Antibody swaps against a STAS domain protein

A glutamine set among the small and greasy side chains of a helix was the landmark of this site, on a STAS domain-containing protein from Alphaproteobacteria.

Target sequence: MSVRLDGPVIRLEGACRVEDAEPLLSFLQEEPGRVVDLSAAGGLHAAVVQVLLALRPPLAGPPGDPFTERWLAPLLAGPPPG

Starting antibody Fv: VH: QVQLQESGPGLVKPSETLSLTCTVSGFSSSLYMYHWVRQAPGKGLEWLGVIFSAGLAEYNTPFTSRLTISVDTSKNQFSLKLSSVTAADTAVYYCARTDIYGNAHWGQGTLVTVSS VL: EIVLTQSPDFQSVTPKEKVTITCRASQSVYNDLHWYQQKPDQSPKLLIKHATTLMSGIPSRFSGSGSGTDFTLTINSLEAEDAATYYCQQDEGVTETFGQGTKLEIK

All structures and binding effects here were computed, and none was tested at the bench. Antibody residues carry H: or L: for the heavy or light chain, each numbered sequentially, and target residues have no prefix.

In the starting model that glutamine, Q50, made hydrogen bonds with H:S53, while H:M33, H:F52 and H:I100 covered the helix from A46 to L53. H:E58 and L:V94 leaned on F67, and other light chain residues reached R17, V18 and H45.

The first candidate, H:S53->N + H:L56->F, had a looser predicted grip than the start. Both swaps lay in CDR-H2. Asparagine lost serine's hydrogen bonds to Q50, and phenylalanine gave up leucine's packing on L53 and L75 for a graze of W71. Either loss could have been responsible.

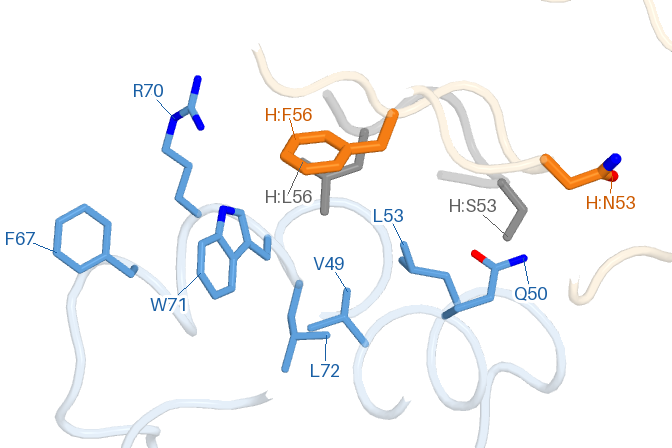
H:S53->N + H:L56->F near Q50, L53 and W71, with old side chains gray, new ones orange and target residues blue. These views use one predicted model apiece and draw its polar contacts as dashes; some don't hold up in repeat predictions, and the text doesn't count them.

Modelled with the target, H:L31->S + L:E92->K seemed a much weaker binder. The CDR-H1 leucine had only brushed L25, Q50, V51 and A54, and the CDR-L3 glutamate had just reached H45. The variant could not be placed reliably, and such light contacts did little to explain the drop.

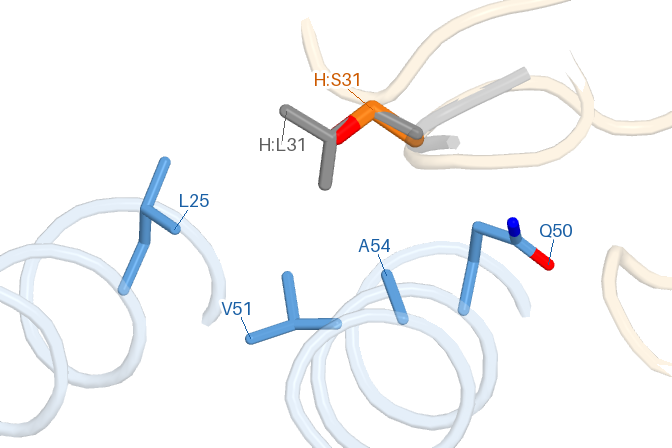
H:L31->S overlaid on the earlier pose, beside L25, Q50, V51 and A54.

H:Y32->T + H:S53->R was computed to be unfavorable. Threonine in CDR-H1 skimmed Q50 as tyrosine had, but arginine kept none of serine's hydrogen bonds to it. That made H:53 the likelier culprit, perhaps because a long side chain fitted poorly so close to the helix.

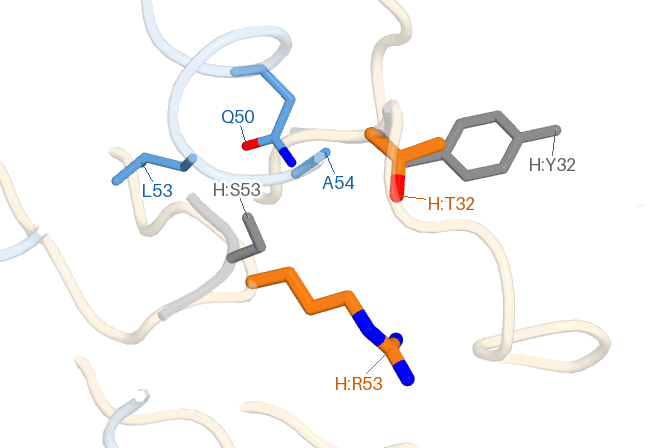
H:Y32->T + H:S53->R with Q50, L53 and A54.

Between H:A54->F and the working design, still the starting sequence, the predicted advantage lay heavily with the working design. This CDR-H2 alanine had sat just within reach of L53 and P81. With phenylalanine no dependable complex emerged, suggesting there was little room for a ring.

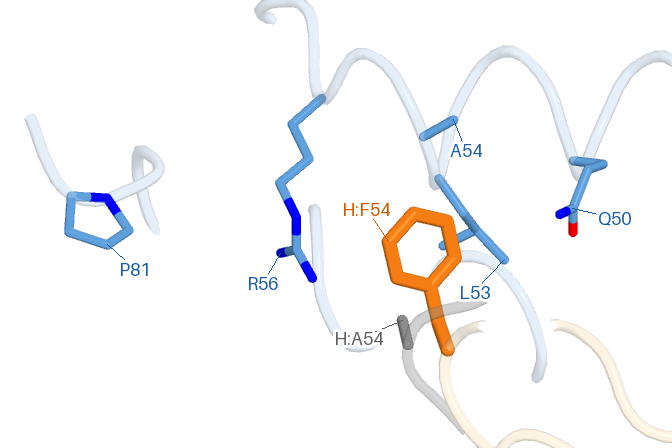
H:A54->F near the target's L53, R56 and P81.

H:F52->G + L:Y30->T yielded a binder expected to hold the target far less firmly. The CDR-H2 phenylalanine had spanned A46, V49, Q50 and L53, and the CDR-L1 tyrosine had rested on R17. Without both rings the binding mode was uncertain. Glycine could hardly replace so broad a contact, though the tyrosine may also have mattered.

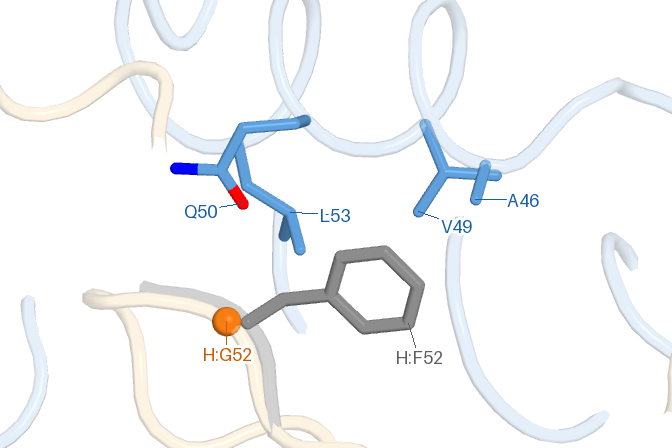
H:F52->G overlaid on the earlier pose, against A46, V49, Q50 and L53.

With H:S53->P + L:V94->I, the modelled grip was tighter than before. Proline traded the hydrogen bonds to Q50 for packing against it, and may have stiffened CDR-H2. In CDR-L3, isoleucine kept valine's contacts with A46 and F67 and, being a carbon larger, also reached V49. Both plausibly improved the nonpolar fit, so neither could take sole credit. The pair was carried forward as the working design.

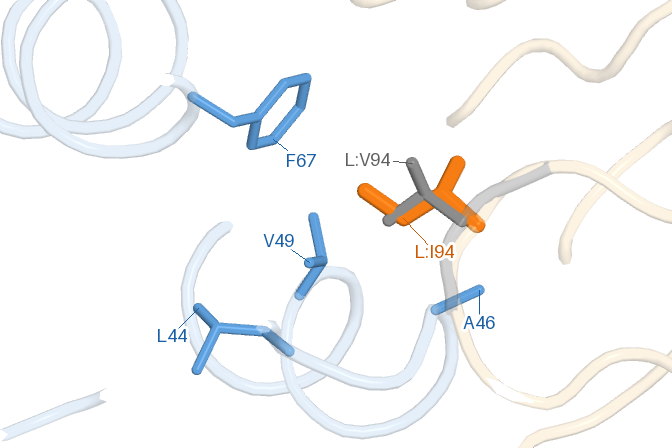
L:V94->I among L44, A46, V49 and F67.

L:E92->F seemed a weaker binder in its modelled complex. A faint contact with H45 gave way to equally faint ones with A15 and R17, so the ring found no real seat. Losing a negative charge near R17 might have hurt, although no salt bridge had been seen from this glutamate.

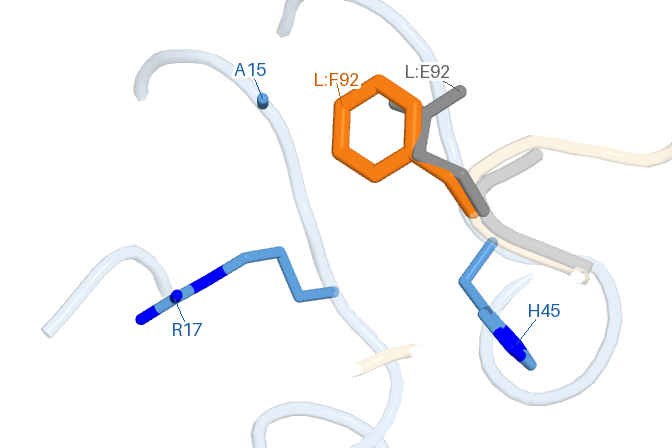
L:E92->F beside A15, R17 and H45.

The prediction for H:P53->H + L:Y30->D was strongly unfavorable. Aspartate stayed against R17 and added a salt bridge, but histidine scarcely met Q50. Elsewhere H:M33 lost A47, H:A54 lost L53 and H:L56 lost F67, while H:F52 and H:L56 picked up W71 and H:Y32 gained a backbone hydrogen bond to Q50. The heavy chain had apparently shifted, at a cost the new contacts did not repay.

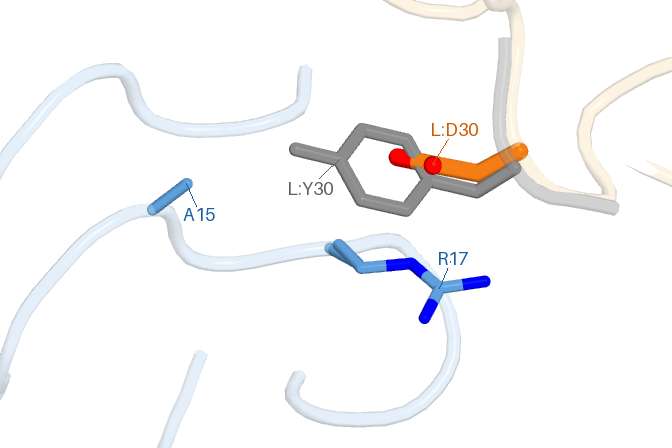
L:Y30->D with A15 and R17.

Set against H:F52->P, the working design kept a large computed advantage. Proline retained L53 but let go of A46, V49 and Q50. H:M33 also came off A46 and A47, and H:P53 off Q50. New contacts with W71 and a backbone hydrogen bond from H:L31 to Q50 did not compensate. This lone swap suggested that the phenylalanine both covered the helix and kept its neighbors seated.

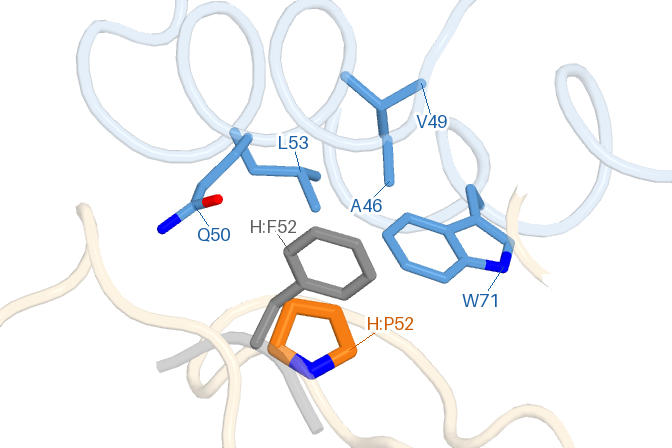
H:F52->P facing A46, V49, Q50, L53 and W71.

H:I100->P gave a candidate predicted to grip much less firmly. The CDR-H3 isoleucine had lain against A47, Q50 and V51, and its replacement left no trustworthy placement on the target. Proline probably offered less hydrophobic reach and may have bent the loop.

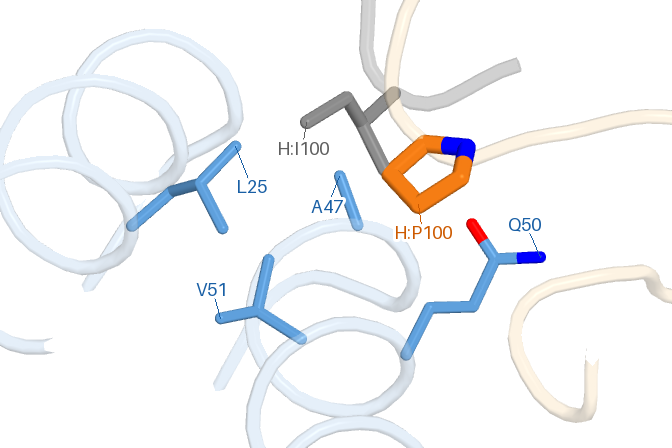
H:I100->P near L25, A47, Q50 and V51.

The computed hold of H:F52->L + H:A54->G was far looser than the working design's. The swaps removed the ring lying across the helix and the methyl group now resting on L53, and the new contacts could not be read with confidence. Leucine may have been a poor stand-in for a flat ring, or glycine may have slackened CDR-H2.

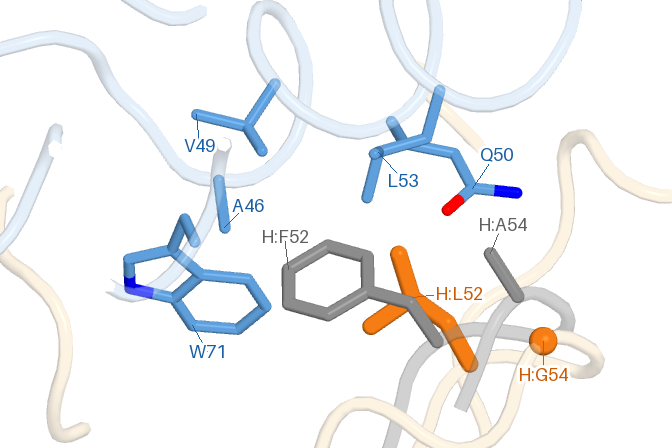
H:F52->L + H:A54->G with A46, V49, Q50 and L53.

In the model, H:Y32->R + L:H50->L seemed about as good a binder as the working design. Arginine grazed Q50 just as tyrosine had, and leucine in CDR-L2 took over histidine's packing on V18. Both positions appeared tolerant of these changes, but the swaps were not kept.

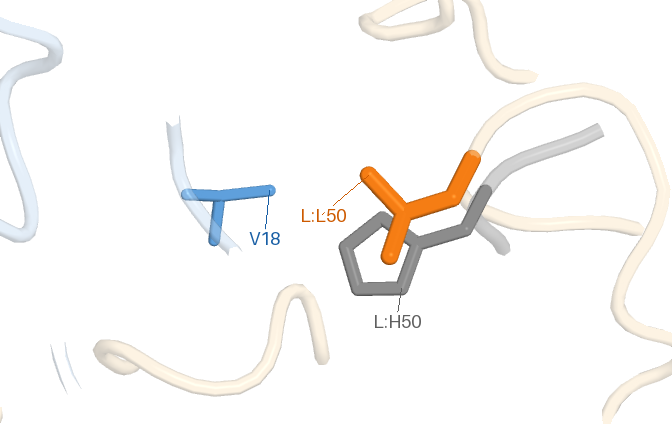
L:H50->L beside V18.

H:E58->T + H:I100->F came out as highly unfavorable in the prediction. The CDR-H2 glutamate had leaned on F67 and the isoleucine on A47, Q50 and V51, but the variant settled into no convincing arrangement. Phenylalanine might have crowded the helix, or threonine fallen short of F67.

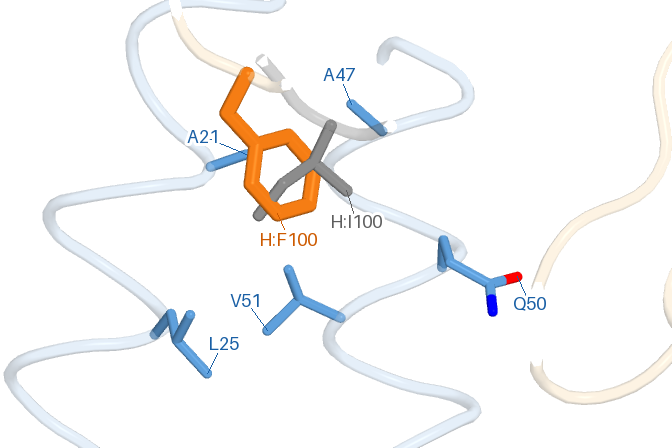
H:I100->F among A21, L25, A47, Q50 and V51.

For H:S30->R + L:E92->L, the expected advantage went to the working design. Arginine in CDR-H1 preserved the backbone hydrogen bond to Q50, and leucine brushed H45 as glutamate had, so the contacts offered no explanation. Every candidate that removed L:E92 had fared worse, however, which hinted at a role for its charge.

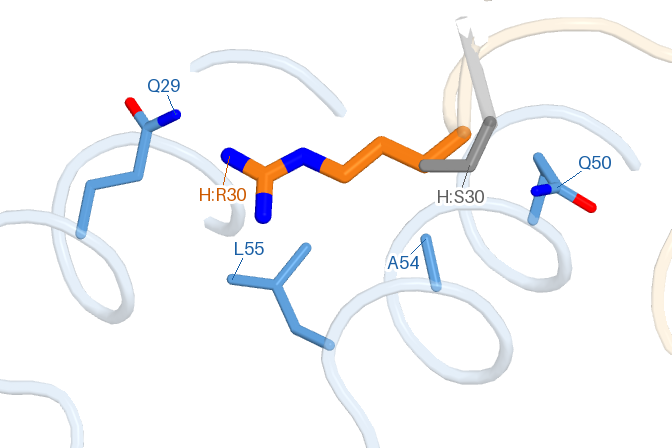
H:S30->R near Q29, Q50, A54 and L55.

H:L31->T + H:P53->Q produced a binder modelled to hold on far less firmly. Threonine lost leucine's light touch on L25, and glutamine only skimmed Q50. H:Y32 gained a backbone hydrogen bond to Q50, but H:L56 and H:E58 both left F67. As with histidine, a larger polar residue at H:53 accompanied losses well beyond that position, though it was never tested alone.

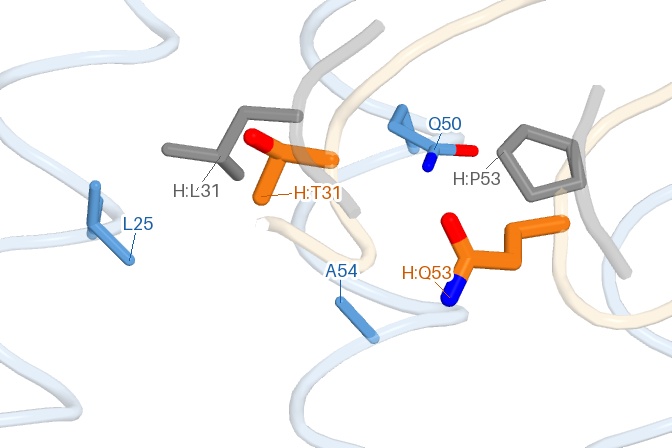
H:L31->T + H:P53->Q with L25, Q50 and A54.

With H:E58->M, the predicted grip was tighter than before. Methionine packed against F67 as glutamate had, while H:L56 lost its contact with that ring. The gain therefore probably came from the kind of contact, since a flexible nonpolar side chain suits an aromatic surface and spares the cost of stripping water from a carboxylate. This swap was kept.

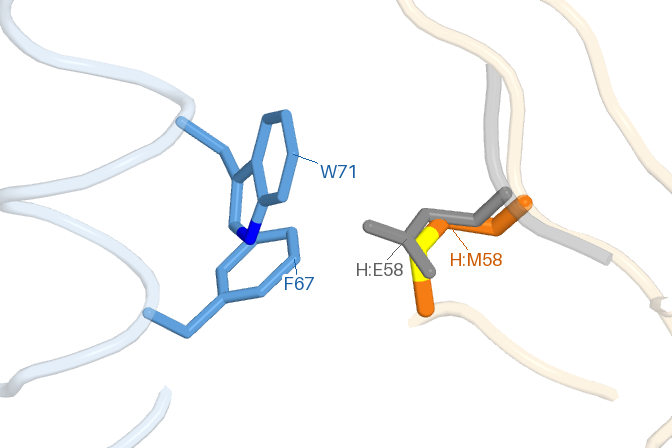
H:E58->M beside F67 and W71.

The best design overall carried H:S53->P + H:E58->M + L:V94->I and was predicted to bind far better than the start.

Final sequence: VH: QVQLQESGPGLVKPSETLSLTCTVSGFSSSLYMYHWVRQAPGKGLEWLGVIFPAGLAMYNTPFTSRLTISVDTSKNQFSLKLSSVTAADTAVYYCARTDIYGNAHWGQGTLVTVSS VL: EIVLTQSPDFQSVTPKEKVTITCRASQSVYNDLHWYQQKPDQSPKLLIKHATTLMSGIPSRFSGSGSGTDFTLTINSLEAEDAATYYCQQDEGITETFGQGTKLEIK

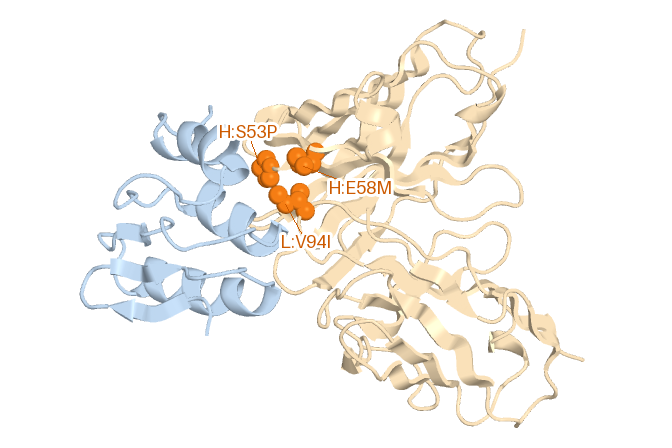
The whole final complex, with the target pale blue, the binder pale orange and side chains that differ from the start as orange spheres.

The predictions favored a close, mostly nonpolar fit around the Q50 helix: phenylalanine at H:52, isoleucine at H:100, and compact residues beside them, proline at H:53 and alanine at H:54. H:M33 shared that surface but was never varied. Toward F67 they favored methionine at H:58 and isoleucine at L:94, the latter judged only together with the proline. Backbone hydrogen bonds tied H:S30 to Q50, L:D91 to H45 and L:G93 to A46.

The changes to avoid, by the same predictions, were removing the H:52 ring, putting proline at H:100, adding bulk at H:54 and replacing L:E92. Larger polar residues at H:53 and a ring at H:100 also looked poor, though only in paired swaps. A new salt bridge to R17 did not rescue a candidate whose packing on the helix had slipped.